# Side-chain replacements in a nanobody against a *Flavobacterium* sorting domain protein

The nanobody covered a surface of β-strands and adjoining loops, with both hydrophobic and basic side chains, on the secretion system C-terminal sorting domain-containing protein of *Flavobacterium psychrotolerans*. All structures and binding effects described here were computed, not measured.

Target sequence: MGSACKAHTEDLSNNTFIQGHVNFYPNPTFSKINIDLGNQSNFIGSKIKVTNILGQEIYNSMISQQIIEIPLSSIATRGLYFISLINGENKVITTKKIFLN

Starting nanobody: QVQLVESGGGVVQPGRSLRLSCAASGSTSSIDAMGWYRQAPGKQRELVASIDTDDDGTNYADSVKGRFTISRDNSKNTMYLQMNSLKPEDTAVYYCYAVSLYDDGGDYNGYETYWGQGTQVTVSS

This is the structural model for those sequences.
């Protein structure tokens, strides 16, 4: 019967997270990059972080919609960058390499 | 883990050429991108060239485009930078780098960058 209390105190649906159908396009890009999170609705409290190869953060944003647009050419020079999806528990879910041409 | 060793640096006169090499060893199959950064005295490291290991797509800094060429030899796990028409402003320590991505979640960065020790290029008369 502790399971009833456990079921109400531990909602495993809160720990069911992204199935990995996140798309980054275009890559390479000359200006903007779009991040399509797919059919996932559990991004509340998650964020996007962009870093360079030196590990310096150049951009971050809270996730508020399924498709996020980042104006890379407005905030960075050409080169290699990494875009990380980070959940509400500060855990990196995925990271993709992006070339800004 | 990946180890990188640069070679080919030296002192040359303006207008001459050098070819840098970067030999990779260790977990080389995990490398997702490679490239070159350089650092002149008193400046931050800056991009020179990069290459995507998936499709060999390249990217160059404006200051070197048309003069420098990055390439790879997969059979030797070696990356090259052919530097033609060298100018005094190309004087710097040149570092090769390699990047491996982690795409499985966790409490650490989603990638790791490996650096070589650097090789000096000096362009002067």
């Amino acid at each position: 019967m502790g399971s009833a209390c456990k079921a109400h105190t531990e909602d495993l649906s809160n720990n069911t997270f992204i199935q990995g159908h996140v798309n980054f396009y275009p890559n390479p890009t000359f200006s903007k990059i779009n991040i399509d999170l797919g059919n996932q609705s559990n991004f509340i409290g998650s964020k996007i972080k962009v870093t360079n190869i030196l590990g310096q953060e150049i951009y971050n944003s809270m996730i508020s919609q399924q498709i996020i647009e980042i104006p890379l050419s407005s905030i960075a020079t050409r080169g290699l960058y990494f875009i990380s999806l980070i959940n509400g528990e500060n855990k990196v879910i995925t990271t993709k390499k992006i070339f800004l041409n | 883990q990946v180890q990188l060793v640069e070679s080919g640096g030296g002192v040359v006169q303006p207008g001459r050429s050098l070819r840098l090499s970067c030999a990779a060893s260790g977990s080389t199959s995990s490398i997702d991108a490679m490239g070159w950064y350089r650092q002149a005295p008193g400046k931050q490291r800056e991009l020179v060239a990069s290459i995507d290991t998936d499709d060999d797509g390249t990217n160059y800094a404006d200051s070197v485009k048309g003069r420098f060429t990055i390439s790879r030899d997969n059979s030797k796990n070696t990356m090259y930078l052919q530097m033609n028409s060298l100018k005094p402003e190309d004087t710097a320590v040149y570092y090769c780098y390699a990047v491996s991505l982690y795409d499985d979640g966790g409490d650490y960065n989603g990638y790791e960058t490996y650096w070589g020790q650097g090789t000096q290029v000096t362009v002067s008369s």

Numbering runs sequentially along each chain, not by an antibody scheme. At the start, binder Y37, Y97 and W115 lay against target I53, and binder V99, L101 and Y111 against target F82. Binder D52 and D54 formed salt bridges with target K97, as did binder D62 with target R78.

## Trial 1: N59T

N59T, in CDR2, was predicted to bind better than the starting design and was kept. Asparagine had hydrogen-bonded to target N101 and the L100 backbone. Threonine retained the N101 bond and traded the other for packing against target R78 and G79, which may suit its compact, branched shape.

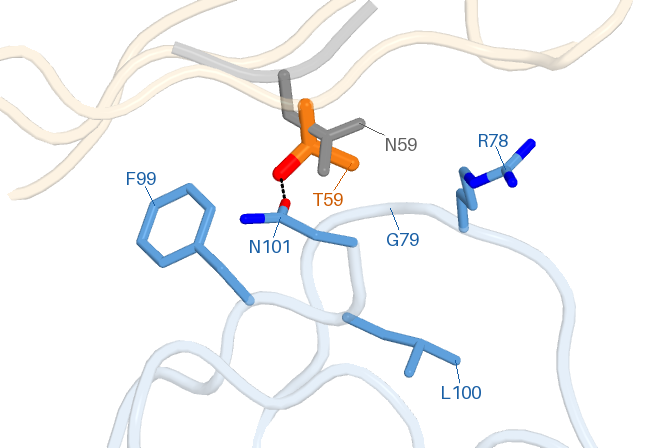
N59T is shown near target R78, G79, L100 and N101, with the old side chain gray, the new one orange and target residues blue. Each close-up shows one of several predicted models, with close polar atoms joined by dashes; the text counts only contacts that most of the models share.

## Trial 2: Y111W/T113V

Predicted affinity rose with Y111W/T113V in CDR3, and both replacements were carried forward. Hydrogen bonds to target T51 and the N52 and I53 backbones disappeared. Tryptophan still covered target T51 and F82 and also reached T95, while valine met I53 and F82. Added nonpolar contact plausibly outweighed the lost bonds, although neither replacement was tested alone.

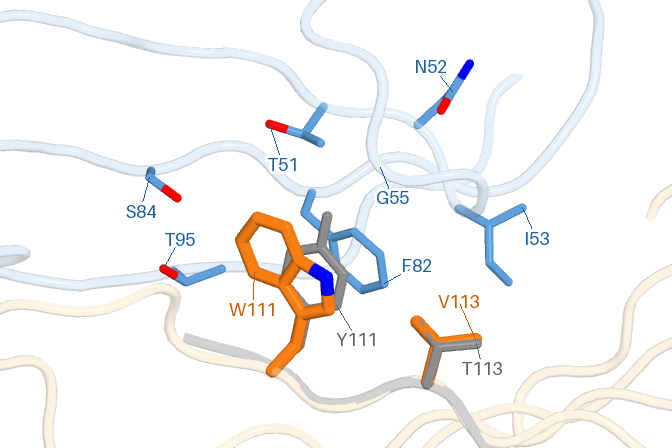
Y111W/T113V is shown with target T51, N52, I53, F82 and T95.

## Trial 3: L101D/G106R

The CDR3 pair L101D/G106R was predicted to bind far worse than the best design so far and was dropped. Leucine had rested against target F82 and K97, and glycine had made a backbone hydrogen bond with target V92. The variant could not be placed reliably. Charge beside an aromatic ring or the loss of glycine's flexibility could have been responsible.

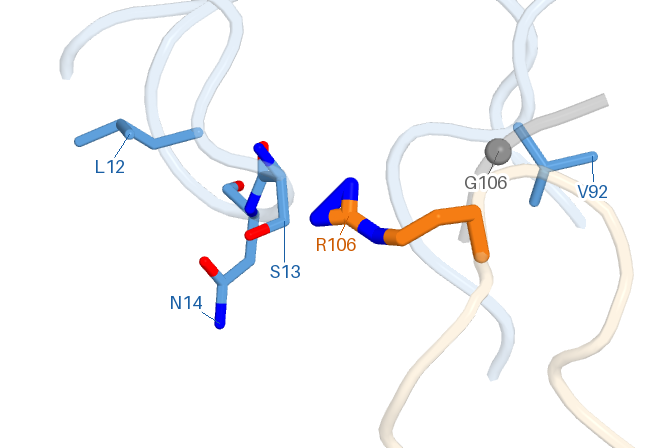
G106R is overlaid on the earlier pose near target L12, S13, N14 and V92.

## Trial 4: Y97R

With Y97R in CDR3, predicted affinity fell sharply, so tyrosine stayed. Its ring had lain against target I53, and the arginine variant had no dependable binding geometry. A charged group is probably costly to bury against this hydrophobic loop residue.

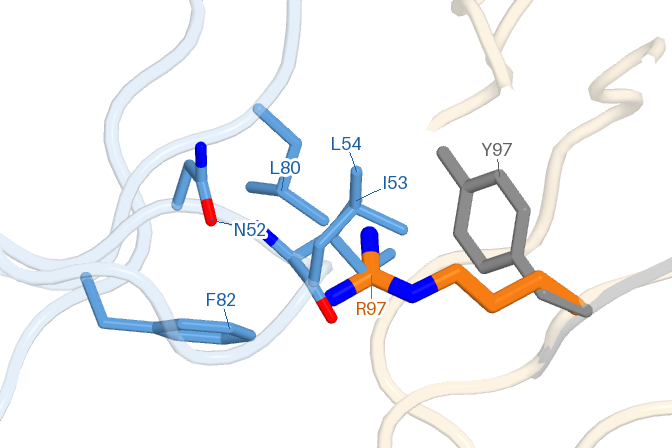
Y97R is overlaid on the earlier pose beside target I53, L54, L80 and F82.

## Trial 5: A33Y

A33Y, in CDR1, was predicted to bind much worse and was discarded. Alanine had only grazed target L80 and F99, and with tyrosine the modelled complex became uncertain. Light contact need not mean spare room, and the ring may simply not have fitted.

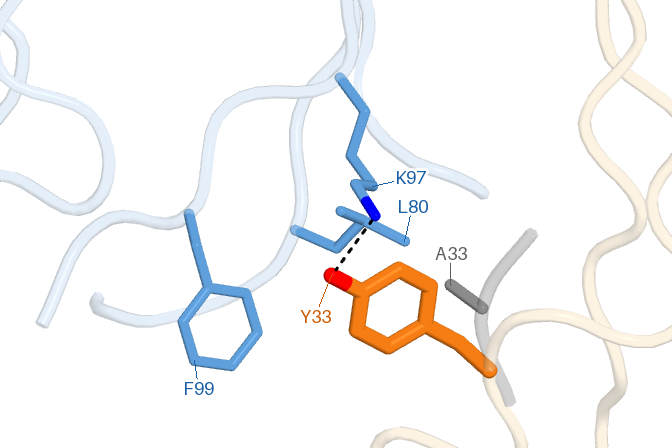
A33Y is shown with target L80, K97 and F99.

## Trial 6: T59N

The CDR2 reversion T59N lowered predicted affinity greatly, and threonine was retained. Asparagine still hydrogen-bonded to target N101 but lacked threonine's packing against R78 and N101. The binder also shifted: its W115 gained contact with target I53, while its Y37, V99 and L101 lost contact with target L54, I53 and K97, respectively. Threonine may therefore have helped to seat the wider interface.

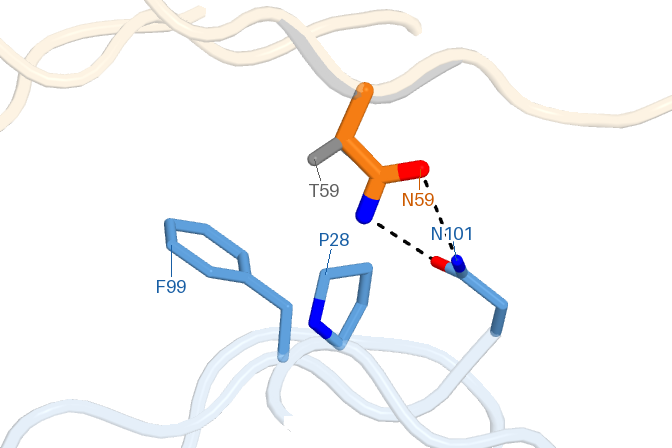
T59N is shown near target P28, F99 and N101, with the old binder laid onto the new pose.

## Trial 7: D52Y/G110H

Predicted affinity fell steeply for D52Y/G110H, in CDR2 and CDR3, and neither replacement was kept. Aspartate had paired with target K97 and touched F99, whereas glycine had only brushed target T95. No reliable complex emerged. Losing the salt bridge is a likely cause, but the histidine's bulk may also have mattered.

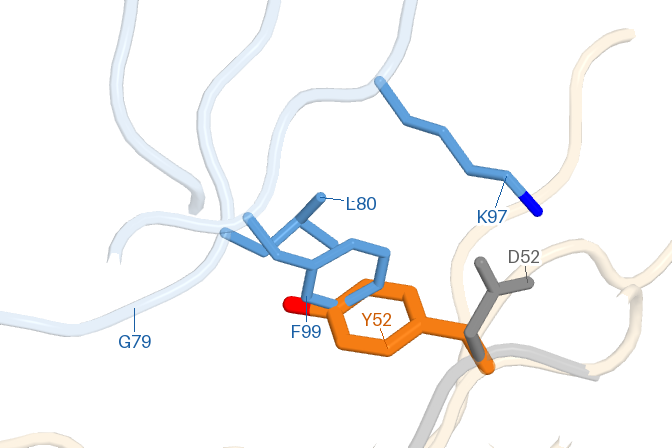
D52Y is overlaid on the earlier pose near target L80, K97 and F99.

## Trial 8: W111P/V113N

W111P/V113N, in CDR3, was predicted to bind far worse and was set aside. The outgoing residues had together covered target T51, I53, F82 and T95, and without them the binder's position was unresolved. Proline removes the broad ring and constrains the backbone, while asparagine brings a polar amide to a hydrophobic patch. Either could have contributed.

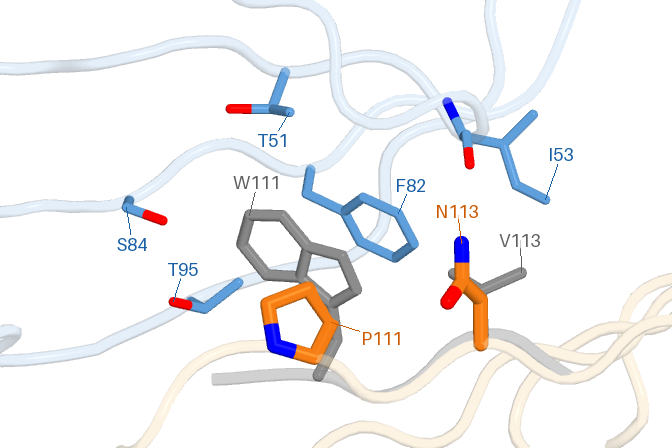
W111P/V113N is overlaid on the earlier pose with target T51, I53, F82 and T95.

## Trial 9: S50N

S50N, in CDR2, raised predicted affinity and gave a new best design so far. Serine had scarcely reached target L80 and F99, whereas the longer asparagine settled against F99. Elsewhere, binder D103 gained packing and a hydrogen bond with target T94 and a salt bridge with K96, while binder G106 lost its backbone bond to target V92. The benefit may have come from both the local fit and these CDR3 changes.

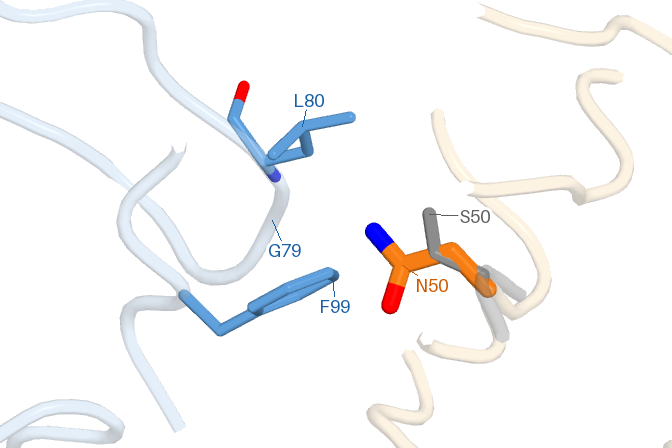
S50N is shown with target G79, L80 and F99.

## Trial 10: Y97R

Tried on the design carrying N50, Y97R was again predicted to bind far worse and was rejected. It removed the CDR3 ring beside target I53 and left no trustworthy arrangement of the complex. The repeat suggested a local chemical mismatch that the CDR2 change could not offset.

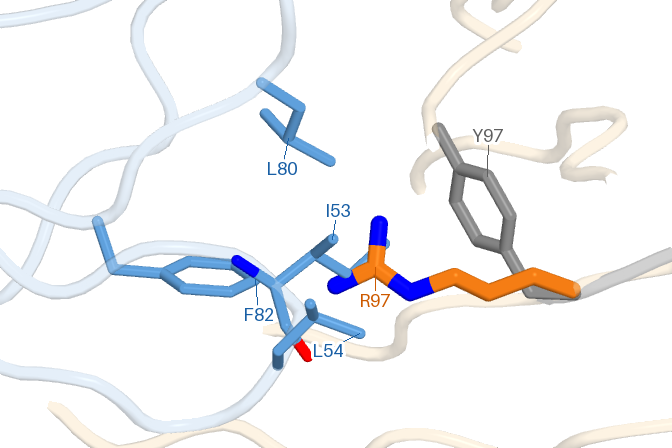
Y97R is superimposed on the earlier pose near target I53, L54, L80 and F82.

## Trial 11: T59M

A large fall in predicted affinity followed T59M in CDR2, which was not adopted. Methionine spread across target R78, G79, F99 and N101 but gave up the hydrogen bond to N101. Binder N50 and L101 also lost contact with target F99 and K96, respectively, and binder D103 lost its hydrogen bond to target T94. Broader local packing apparently could not repay these losses.

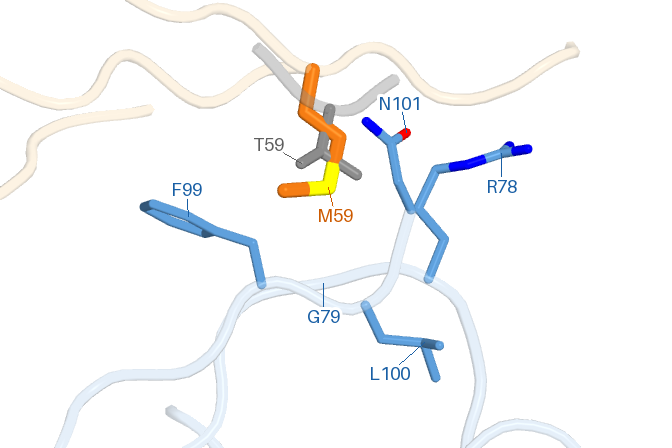
T59M is shown with target R78, G79, F99 and N101.

## Trial 12: D32S

D32S, in CDR1, was predicted to bind worse, and aspartate remained. Serine preserved the backbone hydrogen bond to target K97 and added packing against it, so the contacts did not explain the decline. Removing a negative charge near the lysine may have weakened longer-range attraction.

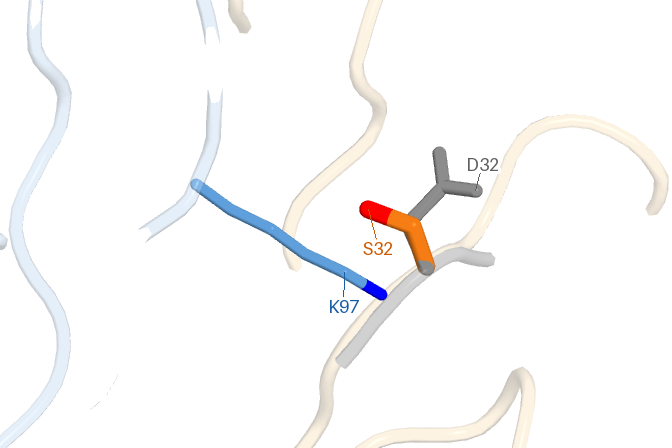
D32S is shown beside target K97.

## Trial 13: D54R

Predicted affinity fell heavily with D54R in CDR2, and the replacement was discarded. Aspartate had formed a salt bridge with target K97, and the variant could not be positioned with confidence. Reversing the charge probably turned attraction into repulsion.

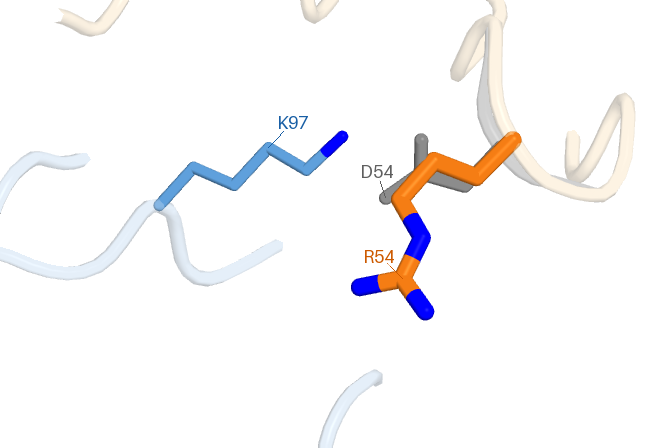
D54R is overlaid on the earlier pose beside target K97.

## Trial 14: D52W

The CDR2 replacement D52W was predicted to bind much worse and was not kept. It removed the carboxylate paired with target K97 and introduced a large ring near target F99, leaving the binding mode uncertain. Like the earlier pair containing D52Y, it suggested that this site favors a small acidic residue.

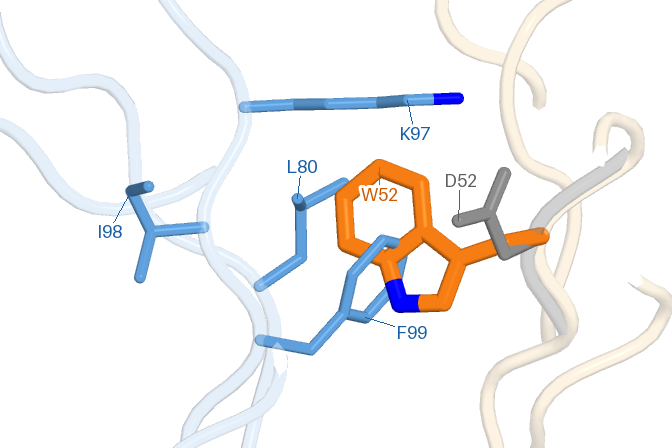
D52W is overlaid on the earlier pose with target L80, K97 and F99.

## Trial 15: D107N

D107N, in CDR3, left predicted affinity essentially unchanged, so aspartate was retained. Marginal contact with target K91 gave way to marginal contact with I93. Binder Y108 gained a backbone hydrogen bond with target T95, but binder L101 withdrew from target T95 and K96, and binder D103 lost its bond to target T94. These changes may have roughly cancelled.

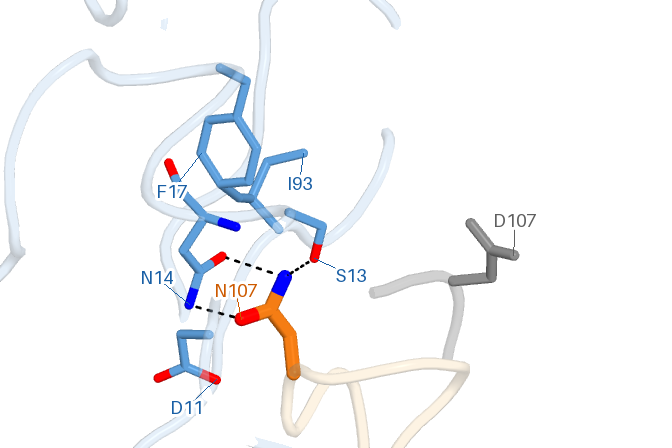
D107N is shown near target S13, N14, F17 and I93, with the old binder laid onto the new pose.

## Trial 16: Y97W/G105P

Y97W/G105P, both in CDR3, was predicted to bind better and was carried forward. Tryptophan maintained contact with target I53 and extended to L80. Proline met target Q19, where glycine had made no lasting contact, although binder V113 no longer touched target F82. A larger aromatic surface or a stiffer loop could have helped, and their effects were not separated.

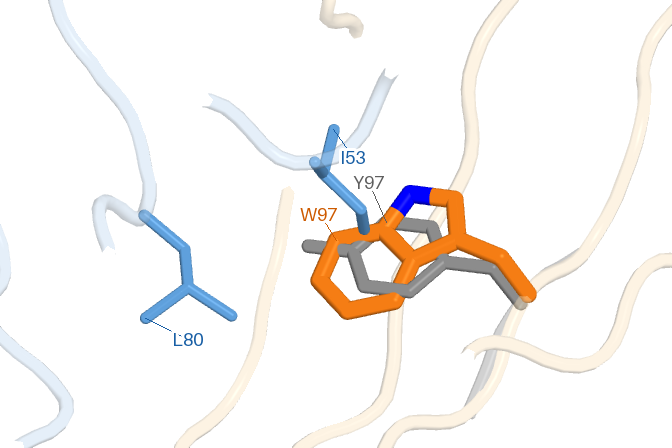
Y97W is shown with target I53 and L80.

## Trial 17: G110S/V113I

With G110S/V113I in CDR3, predicted affinity fell far below that of the best design so far, and both replacements were dropped. Serine turned a glancing contact with target T95 into packing and a hydrogen bond, while isoleucine, like valine, touched target I53. However, binder V99 lost target I53, and binder L101 lost target T95 and K96. Extra bulk at either position may have displaced these parts of the loop.

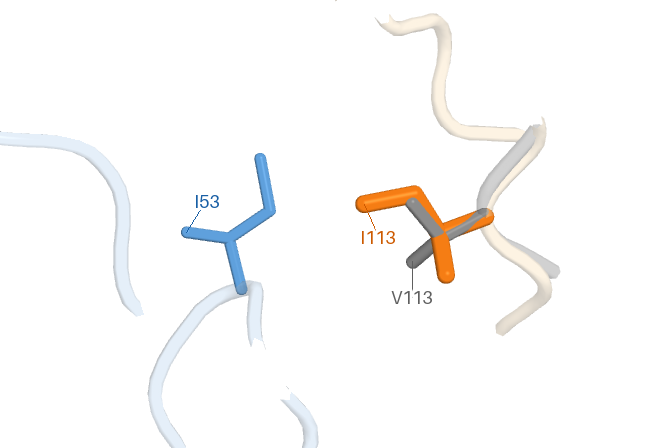
V113I is shown beside target I53.

## Final design: S50N/N59T/Y97W/G105P/Y111W/T113V

The best design overall came from trial 16 and was predicted to bind far better than the starting nanobody, with a confidently modelled interface.

Final sequence: QVQLVESGGGVVQPGRSLRLSCAASGSTSSIDAMGWYRQAPGKQRELVANIDTDDDGTTYADSVKGRFTISRDNSKNTMYLQMNSLKPEDTAVYYCWAVSLYDDPGDYNGWEVYWGQGTQVTVSS

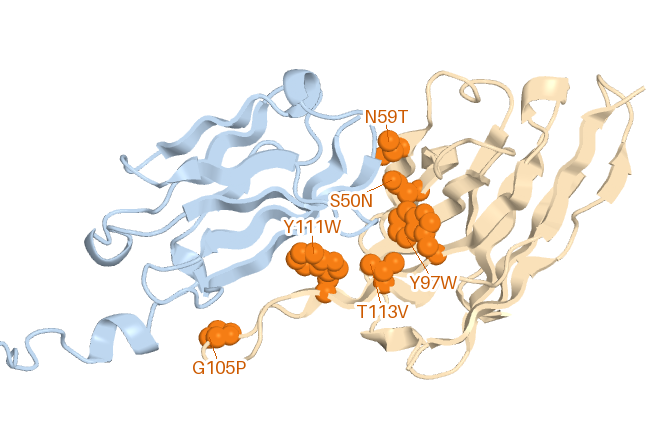
The final complex is shown with the target pale blue, the binder pale orange and the side chains that differ from the start as orange spheres.

## What the predictions favored

Over target I53, L80 and F82, the predictions favored aromatic and aliphatic side chains: binder W97, V99, L101, W111 and V113, flanked by framework Y37 and W115. The target's basic residues were best met by acids, with binder D32, D52 and D54 around target K97, binder D62 at target R78, and binder D103 at target K96. Compact polar residues suited target F99 and N101, namely asparagine at binder position 50 and a threonine at 59 that both packed and hydrogen-bonded. Binder P105 added contact with target Q19, though it was tested only alongside W97.

The predictions argued against putting charge on the hydrophobic patch, removing or reversing the acids near target K97, placing large rings at binder positions 33 or 52, and exchanging binder T59 for asparagine or methionine. Enlarging binder positions 110 and 113 together was also disfavored. A new local contact generally appeared worthwhile only when the surrounding packing, particularly that of binder L101, survived.